Redesigning a nanobody against an Hpt domain-containing protein

Target, an Hpt domain-containing protein: MSGPQDPVVAEAMNRLWQKYLPQIEERVATLQRAADSLASGDLSPIEQKKAASDAHKLAGVLGTFGLTDGTDLAREAEGLYEGSEEEMRRLAARLATIAEGLQAMIANRK

Starting nanobody, numbered sequentially along the chain: QVQLQESGGGLVQAGGSLRLSCAAAGRTSSKYPMGWFRQAPGKEREFVGTMDWNGGEAYYADSVKGRFIISRDNAKNTVYLQMNSLKPEDTAVYYCAAFRFIGGPGVILAYWGQGTQVTVSS

Predicted complex (target, then binder):
Amino acid sequence: MSGPQDPVVAEAMNRLWQKYLPQIEERVATLQRAADSLASGDLSPIEQKKAASDAHKLAGVLGTFGLTDGTDLAREAEGLYEGSEEEMRRLAARLATIAEGLQAMIANRK
Amino acid sequence: QVQLQESGGGLVQAGGSLRLSCAAAGRTSSKYPMGWFRQAPGKEREFVGTMDWNGGEAYYADSVKGRFIISRDNAKNTVYLQMNSLKPEDTAVYYCAAFRFIGGPGVILAYWGQGTQVTVSS
């Protein structure tokens, strides 16, 4: 059984989105805080690891909910936080832009 | 397109366990999120759980959270549902679905398996 539009799956995913939206927002807030800390020169190793982990989880969850541009942004952020310290610091403004883009994307989902 | 085949259903006593499998075939099936749904007699099909594309996190309905575990074997393109601490209210036909958004949030293309019966006796 298959169909081009499936209201059962759509309703389930909308309910799941509402249930997990606070967690998704918290992970984006983690990325925003990490970008702020990086820009001010006080990103700790613990905060850096959490940002990479939350970016990884965002890439998965956003793709599941159809926000594939968000998956791409989150993967880019994950790669920067896991990569060389020099490149991460050089692209601190990009990491801030990514976090802002993710927040806007989440706010505009409908 | 994507073809799905469930297996592993059967009769089990309350408190018992079962593991369901869903094998996916098709050229692009590995790119689709996959999930489990169930339908008890006289009720609408309801969500059980899904696993993200990365295979890193799974999301569950409240009624099964903590008892059911979704896992994936990417090499076999297969998703599993480990069902533990089964209750009579878990009795249903269990369906595997692969899906993707083809427009806005309410516009989803879904492929369904044939379903497998799980019966939990008290």
């Amino acid at each position: 059984m298959s169909g081009p539009q499936d209201p059962v799956v759509a309703e389930a995913m909308n309910r799941l989105w509402q249930k997990y939206l606070p967690q998704i927002e918290e992970r984006v807030a983690t990325l925003q805080r990490a970008a702020d800390s990086l820009a001010s020169g006080d990103l700790s190793p613990i905060e850096q690891k959490k940002a990479a982990s939350d970016a990884h989880k965002l890439a998965g969850v956003l793709g599941t909910f159809g926000l594939t541009d968000g998956t791409d942004l989150a993967r880019e952020a994950e790669g920067l936080y896991e990569g060389s310290e020099e490149e991460m610091r050089r692209l601190a403004a990009r990491l801030a832009t990514i976090a802002e883009g993710l927040q806007a994307m989440i706010a505009n989902r409908k | 397109q994507v073809q799905l085949q469930e297996s592993g259903g059967g009769l089990v006593q309350a408190g018992g366990s079962l593991r369901l499998s869903c094998a996916a075939a098709g050229r692009t099936s590995s790119k689709y999120p996959m999930g489990w749904f169930r339908q008890a007699p006289g009720k609408e099909r309801e969500f059980v759980g899904t696993m993200d594309w990365n295979g890193g996190e799974a999301y569950y309905a409240d009624s099964v959270k903590g008892r059911f575990i979704i896992s994936r074997d990417n090499a076999k393109n297969t998703v599993y549902l480990q069902m533990n601490s089964l209750k009579p209210e878990d009795t249903a036909v269990y369906y595997c679905a692969a899906f993707r958004f083809i427009g806005g949030p309410g516009v989803i293309l879904a492929y369904w398996g044939q379903g497998t019966q799980v019966t939990v006796s008290s």

Nothing was measured in a laboratory: all structures and effects on binding are computed predictions.

1. The starting nanobody, the first reference, received arginine in place of Asp52, leucine in place of both Phe99 and Phe101, and methionine in place of Leu109. On the target, Asp52 had touched Gly60, Phe99 Val9 and Met13, Phe101 Phe65 and Gly66, and Leu109 Pro4. Predicted binding was far weaker. No reliable pose emerged, so contacts could not explain the loss.

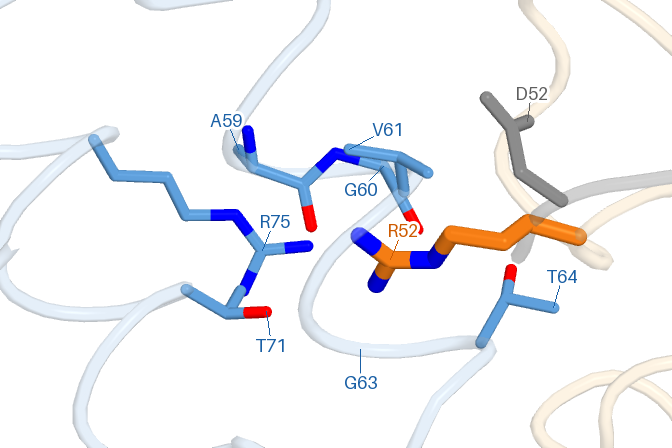
Arginine in place of Asp52, laid onto the earlier pose near target Gly60, Thr64 and Arg75, with the old side chain gray, the new orange and target residues blue. In every panel, a dashed line is a polar contact in that particular model; some don't hold up in repeat predictions, and the text doesn't count them.

2. Aspartate went in place of CDR2's Gly56, which lacked a steady contact, and tryptophan in place of CDR3's Phe99, which lay against target Val9 and Met13. The modelled interaction got stronger, making this the reference. Asp56 hydrogen-bonded to target His56, while Trp99 kept both hydrophobic partners. The added bond, the larger ring or both may have helped.

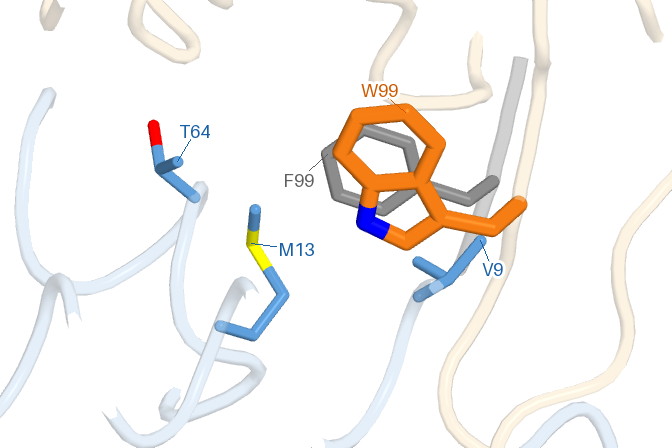
Tryptophan in place of Phe99, with target Val9, Met13 and Thr64.

3. This trial put asparagine in place of Tyr59, threonine in place of Phe101, alanine in place of Gly106 and glutamate in place of Ala110. On the target, Tyr59 had covered Leu16, Tyr20 and Val61, and Phe101 Met13, Phe65 and Gly66; Gly106 had grazed Ala10, and Ala110 had met Asp6. The variant underperformed badly in silico. The pose shifted, and Glu110 bonded to the target backbone from Val8 to Ala10. New polar bonds apparently could not offset losing two aromatic rings and the links to target His56 and Arg27.

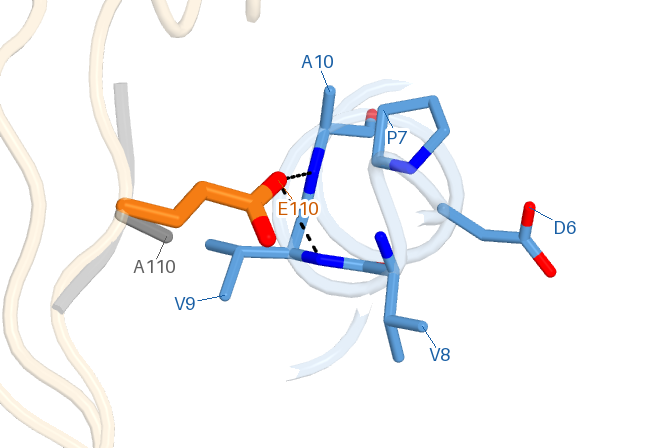
Glutamate in place of Ala110, with the old binder laid onto the new pose beside target Asp6 to Ala10.

4. CDR2 received asparagine in place of Asp52, beside target Gly60, and phenylalanine in place of Tyr59, against target Leu16, Tyr20 and Val61. Predicted binding was essentially unchanged, and the reference stood. Both residues kept those contacts, suggesting that shape mattered more than the aspartate's charge or the tyrosine's hydroxyl.

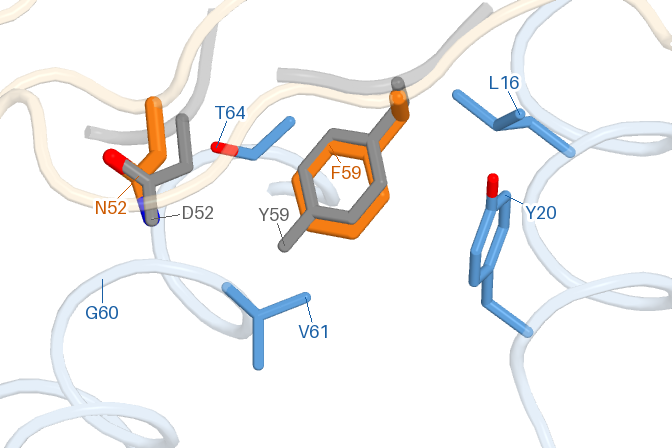
Phenylalanine in place of Tyr59 and asparagine in place of Asp52, with target Leu16, Tyr20, Gly60 and Val61.

5. Next came proline in place of Glu57, arginine in place of Tyr59, phenylalanine in place of Trp99 and serine in place of Tyr111. Glu57 had formed a salt bridge with target Arg27, Tyr59 and Trp99 had covered the target's Leu16 and Met13 patches, and Tyr111 had brushed its Ser2. The set was predicted to weaken binding greatly. No pose was dependable, though a constrained CDR2 backbone and a charge on a hydrophobic patch were plausible liabilities.

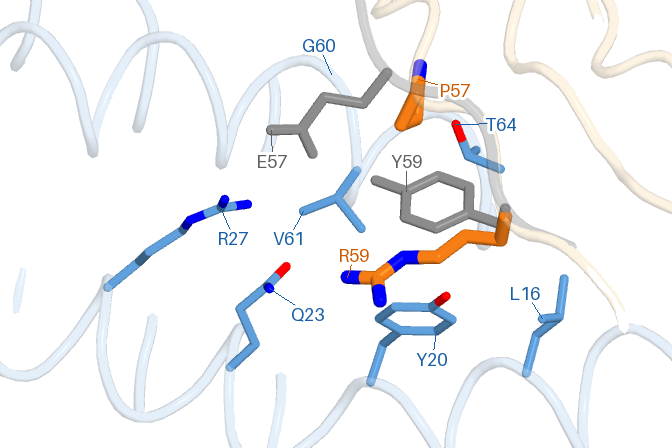
Arginine in place of Tyr59 and proline in place of Glu57, laid onto the earlier pose near target Leu16, Tyr20 and Arg27.

6. Asparagine went in place of CDR1's Pro33, then barely reaching target Thr64, and valine in place of CDR3's Ile108, which had touched target Val9, Ala10 and Met13 and shared a backbone hydrogen bond with Asp6. This design was predicted to bind more tightly and became the reference. Val108 gave up only Met13, Asn33 settled against Thr64, and the binder's Trp53 bonded to the target's Gly63 backbone. A closer fit around Thr64 may have been responsible.

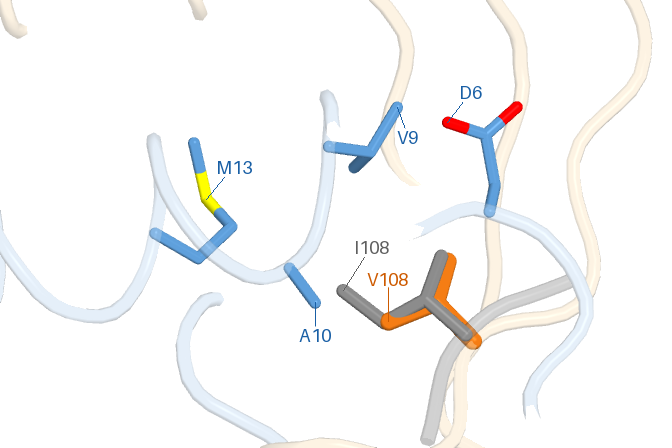
Valine in place of Ile108, with target Asp6, Val9, Ala10 and Met13.

7. The replacements were glutamine in place of Tyr59, on the target's Leu16, Tyr20 and Val61, and leucine in place of Phe101, on its Met13, Phe65 and Gly66. The modelled interaction got weaker. Gln59 lost Val61, Leu101 retained only Phe65, and the bridge to target Arg27 disappeared. Flexible side chains probably covered these surfaces less well than broad rings.

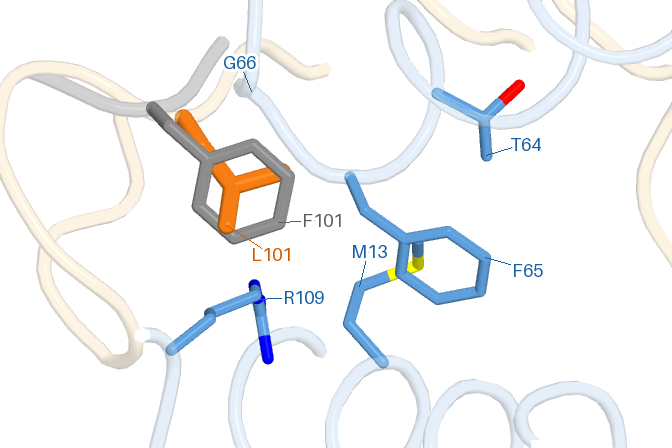
Leucine in place of Phe101, with target Met13, Phe65 and Gly66.

8. Glutamine was tried in place of Asn33, next to target Thr64, and isoleucine in place of Val108, on target Asp6, Val9 and Ala10. The variant matched the reference in silico and was not kept. Ile108 made the same contacts and Gln33 bonded to Thr64's backbone, while the bonds to target Gly63 and Arg27 vanished. Since restoring isoleucine had no net cost here, the earlier gain more likely came from an amide at position 33.

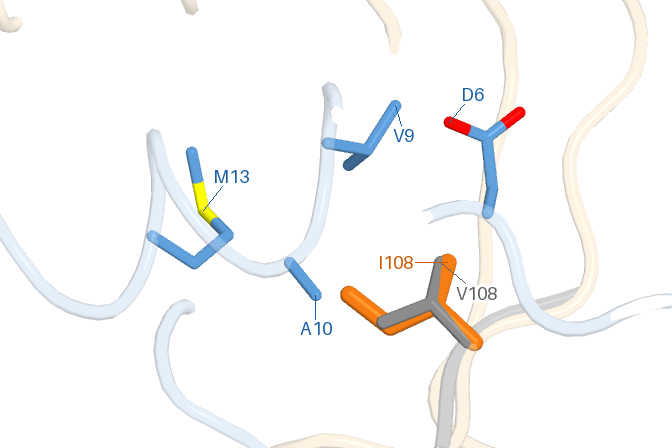
Isoleucine in place of Val108, with target Asp6, Val9, Ala10 and Met13.

9. CDR3 received serine in place of Phe101, which had spanned target Met13, Phe65 and Gly66, and glutamate in place of Leu109, by then without a steady partner. The pair was predicted to weaken binding. Glu109 reached target Pro4, but Ser101 only skimmed Gly66. The missing hydrophobic cover was the likelier cause.

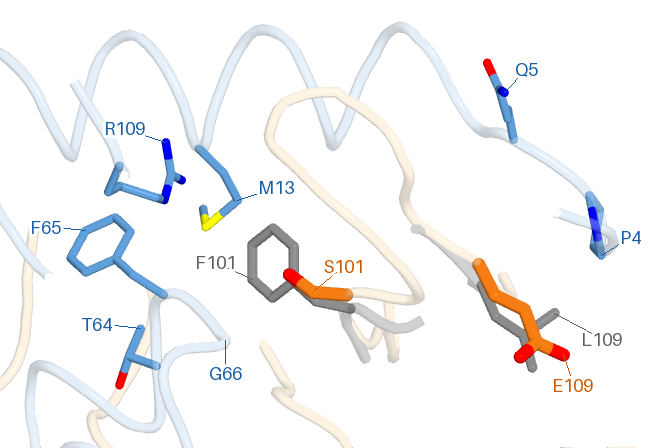
Serine in place of Phe101 and glutamate in place of Leu109, with target Pro4, Met13, Phe65 and Gly66.

10. This trial put glutamate in place of Asn54, glutamine in place of Glu57, leucine in place of Tyr59 and arginine in place of Val108. On the target, these had respectively engaged Gly60 and the His56 backbone; Arg27; Leu16, Tyr20 and Val61; and Asp6, Val9 and Ala10. Predicted binding was weaker. Glu54 paired with target Arg75, but neutral Gln57 could form no salt bridge, Leu59 traded Val61 for Phe65, and Arg108 left its hydrophobic site. One new charge pair apparently did not compensate.

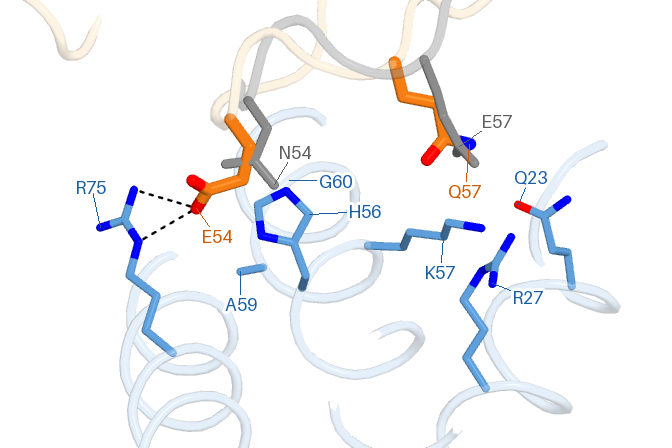
Glutamate in place of Asn54 and glutamine in place of Glu57, with target Arg27, His56, Lys57 and Arg75.

11. Leucine went in place of Trp53, which had lain along target Gly60, Gly63 and Thr64 and bonded to the last two, and glutamine in place of the unengaged Leu109. The modelled interaction hardly changed, so the reference stayed. Leu53 scarcely reached Thr64, whereas Gln109 bonded to the target's Ser2 backbone and touched Gly3. Either the effects cancelled or Trp53 mattered less than its contacts implied.

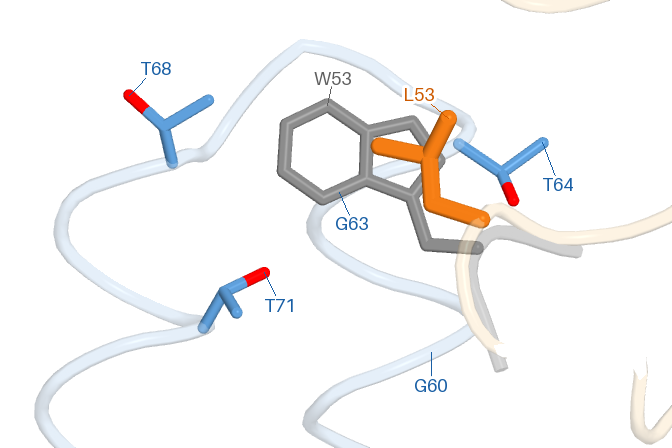
Leucine in place of Trp53, with target Gly60, Gly63 and Thr64.

12. The binder received glutamine in place of Asn33, glycine in place of Asp56, leucine in place of Val108 and asparagine in place of Leu109. The first three had contacted, respectively, the target's Thr64, its His56, and its Asp6, Val9 and Ala10; the last had no steady partner. The variant underperformed in silico. Gln33 still met Thr64, but Leu108 lost the Asp6 bond and CDR2 lost its bonds to His56 and Gly63. A loosened CDR2 was a plausible cause.

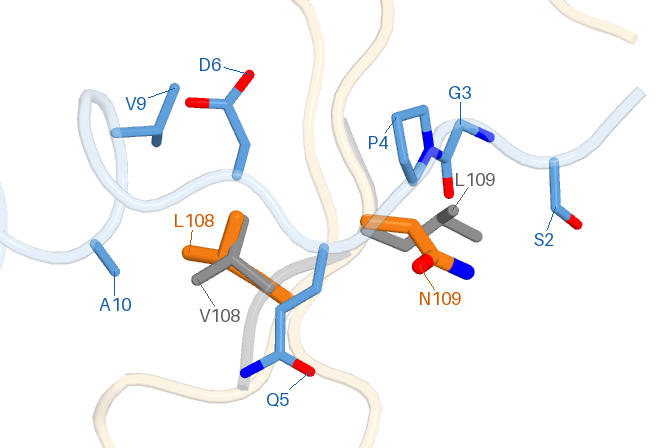
Leucine in place of Val108 and asparagine in place of Leu109, with target Ser2 to Asp6, Val9 and Ala10.

13. Methionine went in place of Ala58, threonine in place of Gly106, asparagine in place of Val107 and valine in place of Ala110. Ala58 and Val107 had lacked steady contacts, Gly106 had grazed target Ala10, and Ala110 had touched target Asp6. Together they were predicted to strengthen binding, giving a new reference. Met58 and Thr106 made little or no contact, but Asn107 hydrogen-bonded to target Gln5 and Val110 also reached target Val9. These gains may have outweighed losses that included Val108's backbone bond to Asp6.

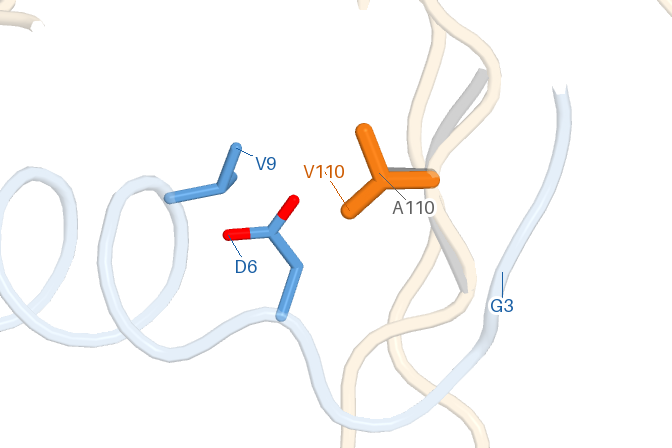
Valine in place of Ala110, with target Gly3, Asp6 and Val9.

14. CDR2 received phenylalanine in place of Asp52 and glutamine in place of Asn54. Both originals had rested on target Gly60, and Asn54 had bonded to the target's His56 backbone. The design was predicted to bind more weakly. Phe52 moved to target Thr64, Gln54 merely brushed Arg75, and Trp53 lost its Gly63 bond. Larger residues probably fitted poorly where glycine lets the target helix approach closely.

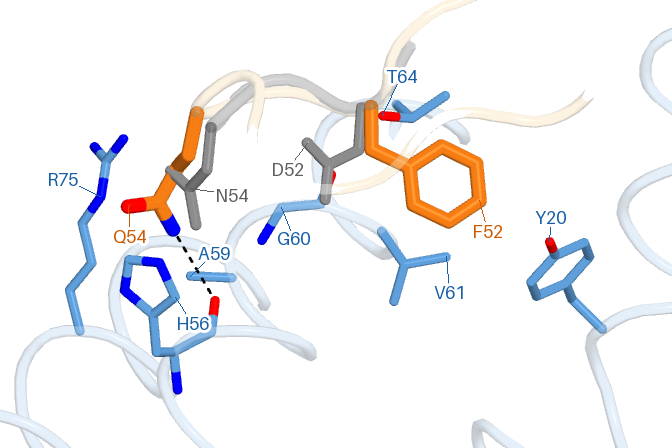
Phenylalanine in place of Asp52 and glutamine in place of Asn54, with target His56, Gly60, Thr64 and Arg75.

15. This trial put aspartate in place of both Glu57 and Phe101, alanine in place of Pro105 and phenylalanine in place of Val108. On the target, Glu57 had paired with Arg27, Phe101 had covered Met13, Phe65 and Gly66, Pro105 had skimmed Ala10 and Arg109, and Val108 had touched Ala10. The modelled interaction weakened. Asp57 switched to target Lys57 and Phe108 added Val9 and Met13, but Asp101 kept only Gly66. Trading a ring for a charge beside hydrophobic residues probably cost the most.

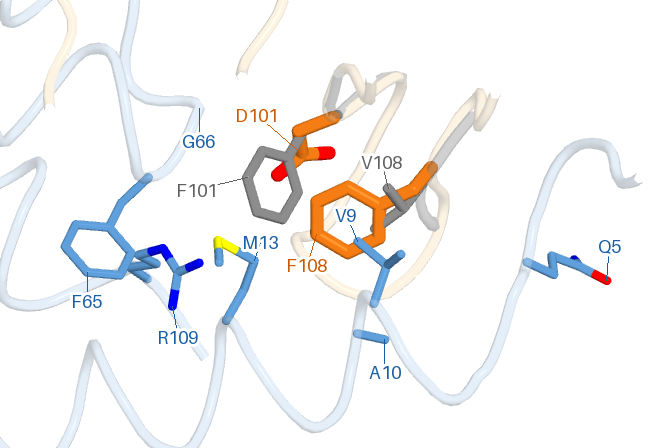
Phenylalanine in place of Val108 and aspartate in place of Phe101, with target Val9, Ala10, Met13, Phe65 and Gly66.

16. Histidine went in place of Trp53, methionine in place of Asn54, tyrosine in place of Trp99 and valine in place of Leu109. On the target, Trp53 had engaged Gly60, Gly63, Thr64 and Thr68, Asn54 His56 and Gly60, and Trp99 Val9 and Met13; Leu109 had grazed Gly3. Predicted binding was much weaker. Tyr99 kept its partners, but His53 and Met54 largely disengaged and the Arg27 bridge broke. Losing several CDR2 contacts at once was the likely reason.

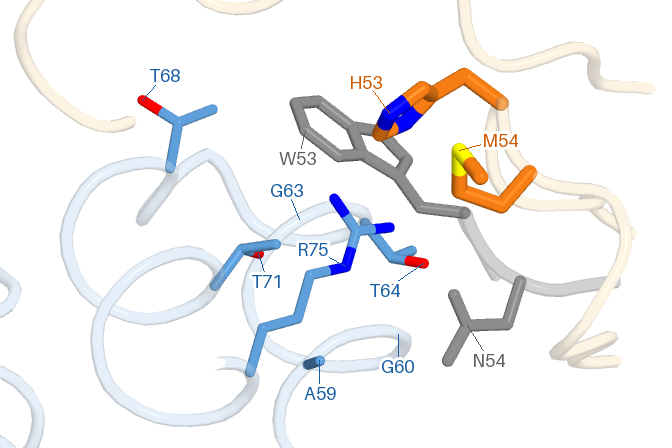
Histidine in place of Trp53 and methionine in place of Asn54, with target Gly60, Gly63, Thr64 and Arg75.

The best design came from trial 13 and carried the replacements of trials 2, 6 and 13. It was predicted to bind far more tightly than the start, with a confidently modelled interface.

Final nanobody: QVQLQESGGGLVQAGGSLRLSCAAAGRTSSKYNMGWFRQAPGKEREFVGTMDWNGDEMYYADSVKGRFIISRDNAKNTVYLQMNSLKPEDTAVYYCAAWRFIGGPTNVLVYWGQGTQVTVSS

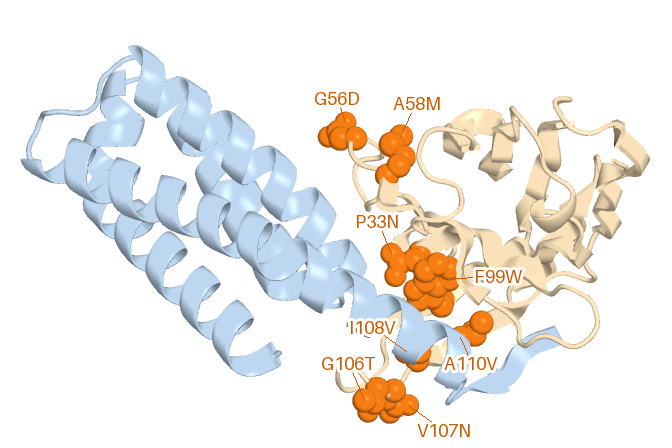
The final complex, with the target pale blue, the binder pale orange and side chains that differ from the start as orange spheres.

The predictions favor aromatic cover of the target's hydrophobic surface: tyrosine or phenylalanine at binder position 59 for Leu16 and Tyr20, tryptophan at 99 for Val9 and Met13, and phenylalanine at 101 for Met13, Phe65 and Gly66. The unaltered framework residues Phe37, Phe47 and Trp112 extend this cover, while Asp62 pairs with target Lys19.

Around the target's His56 to Thr64, they favor short polar side chains: aspartate or asparagine at 52, asparagine at 54 and aspartate at 56, with an amide at 33. Trp53 and Glu57 add contacts, although losing Trp53 or the Arg27 bridge was sometimes tolerated. Near target Gln5 to Ala10, they favor asparagine at 107, valine or isoleucine at 108 and valine at 110.

The predictions argue against nonaromatic residues at 59 or 101, larger ones at 52 or 54, and giving up hydrophobic cover for new polar bonds. Because replacements were always made in groups, these preferences remain inferences.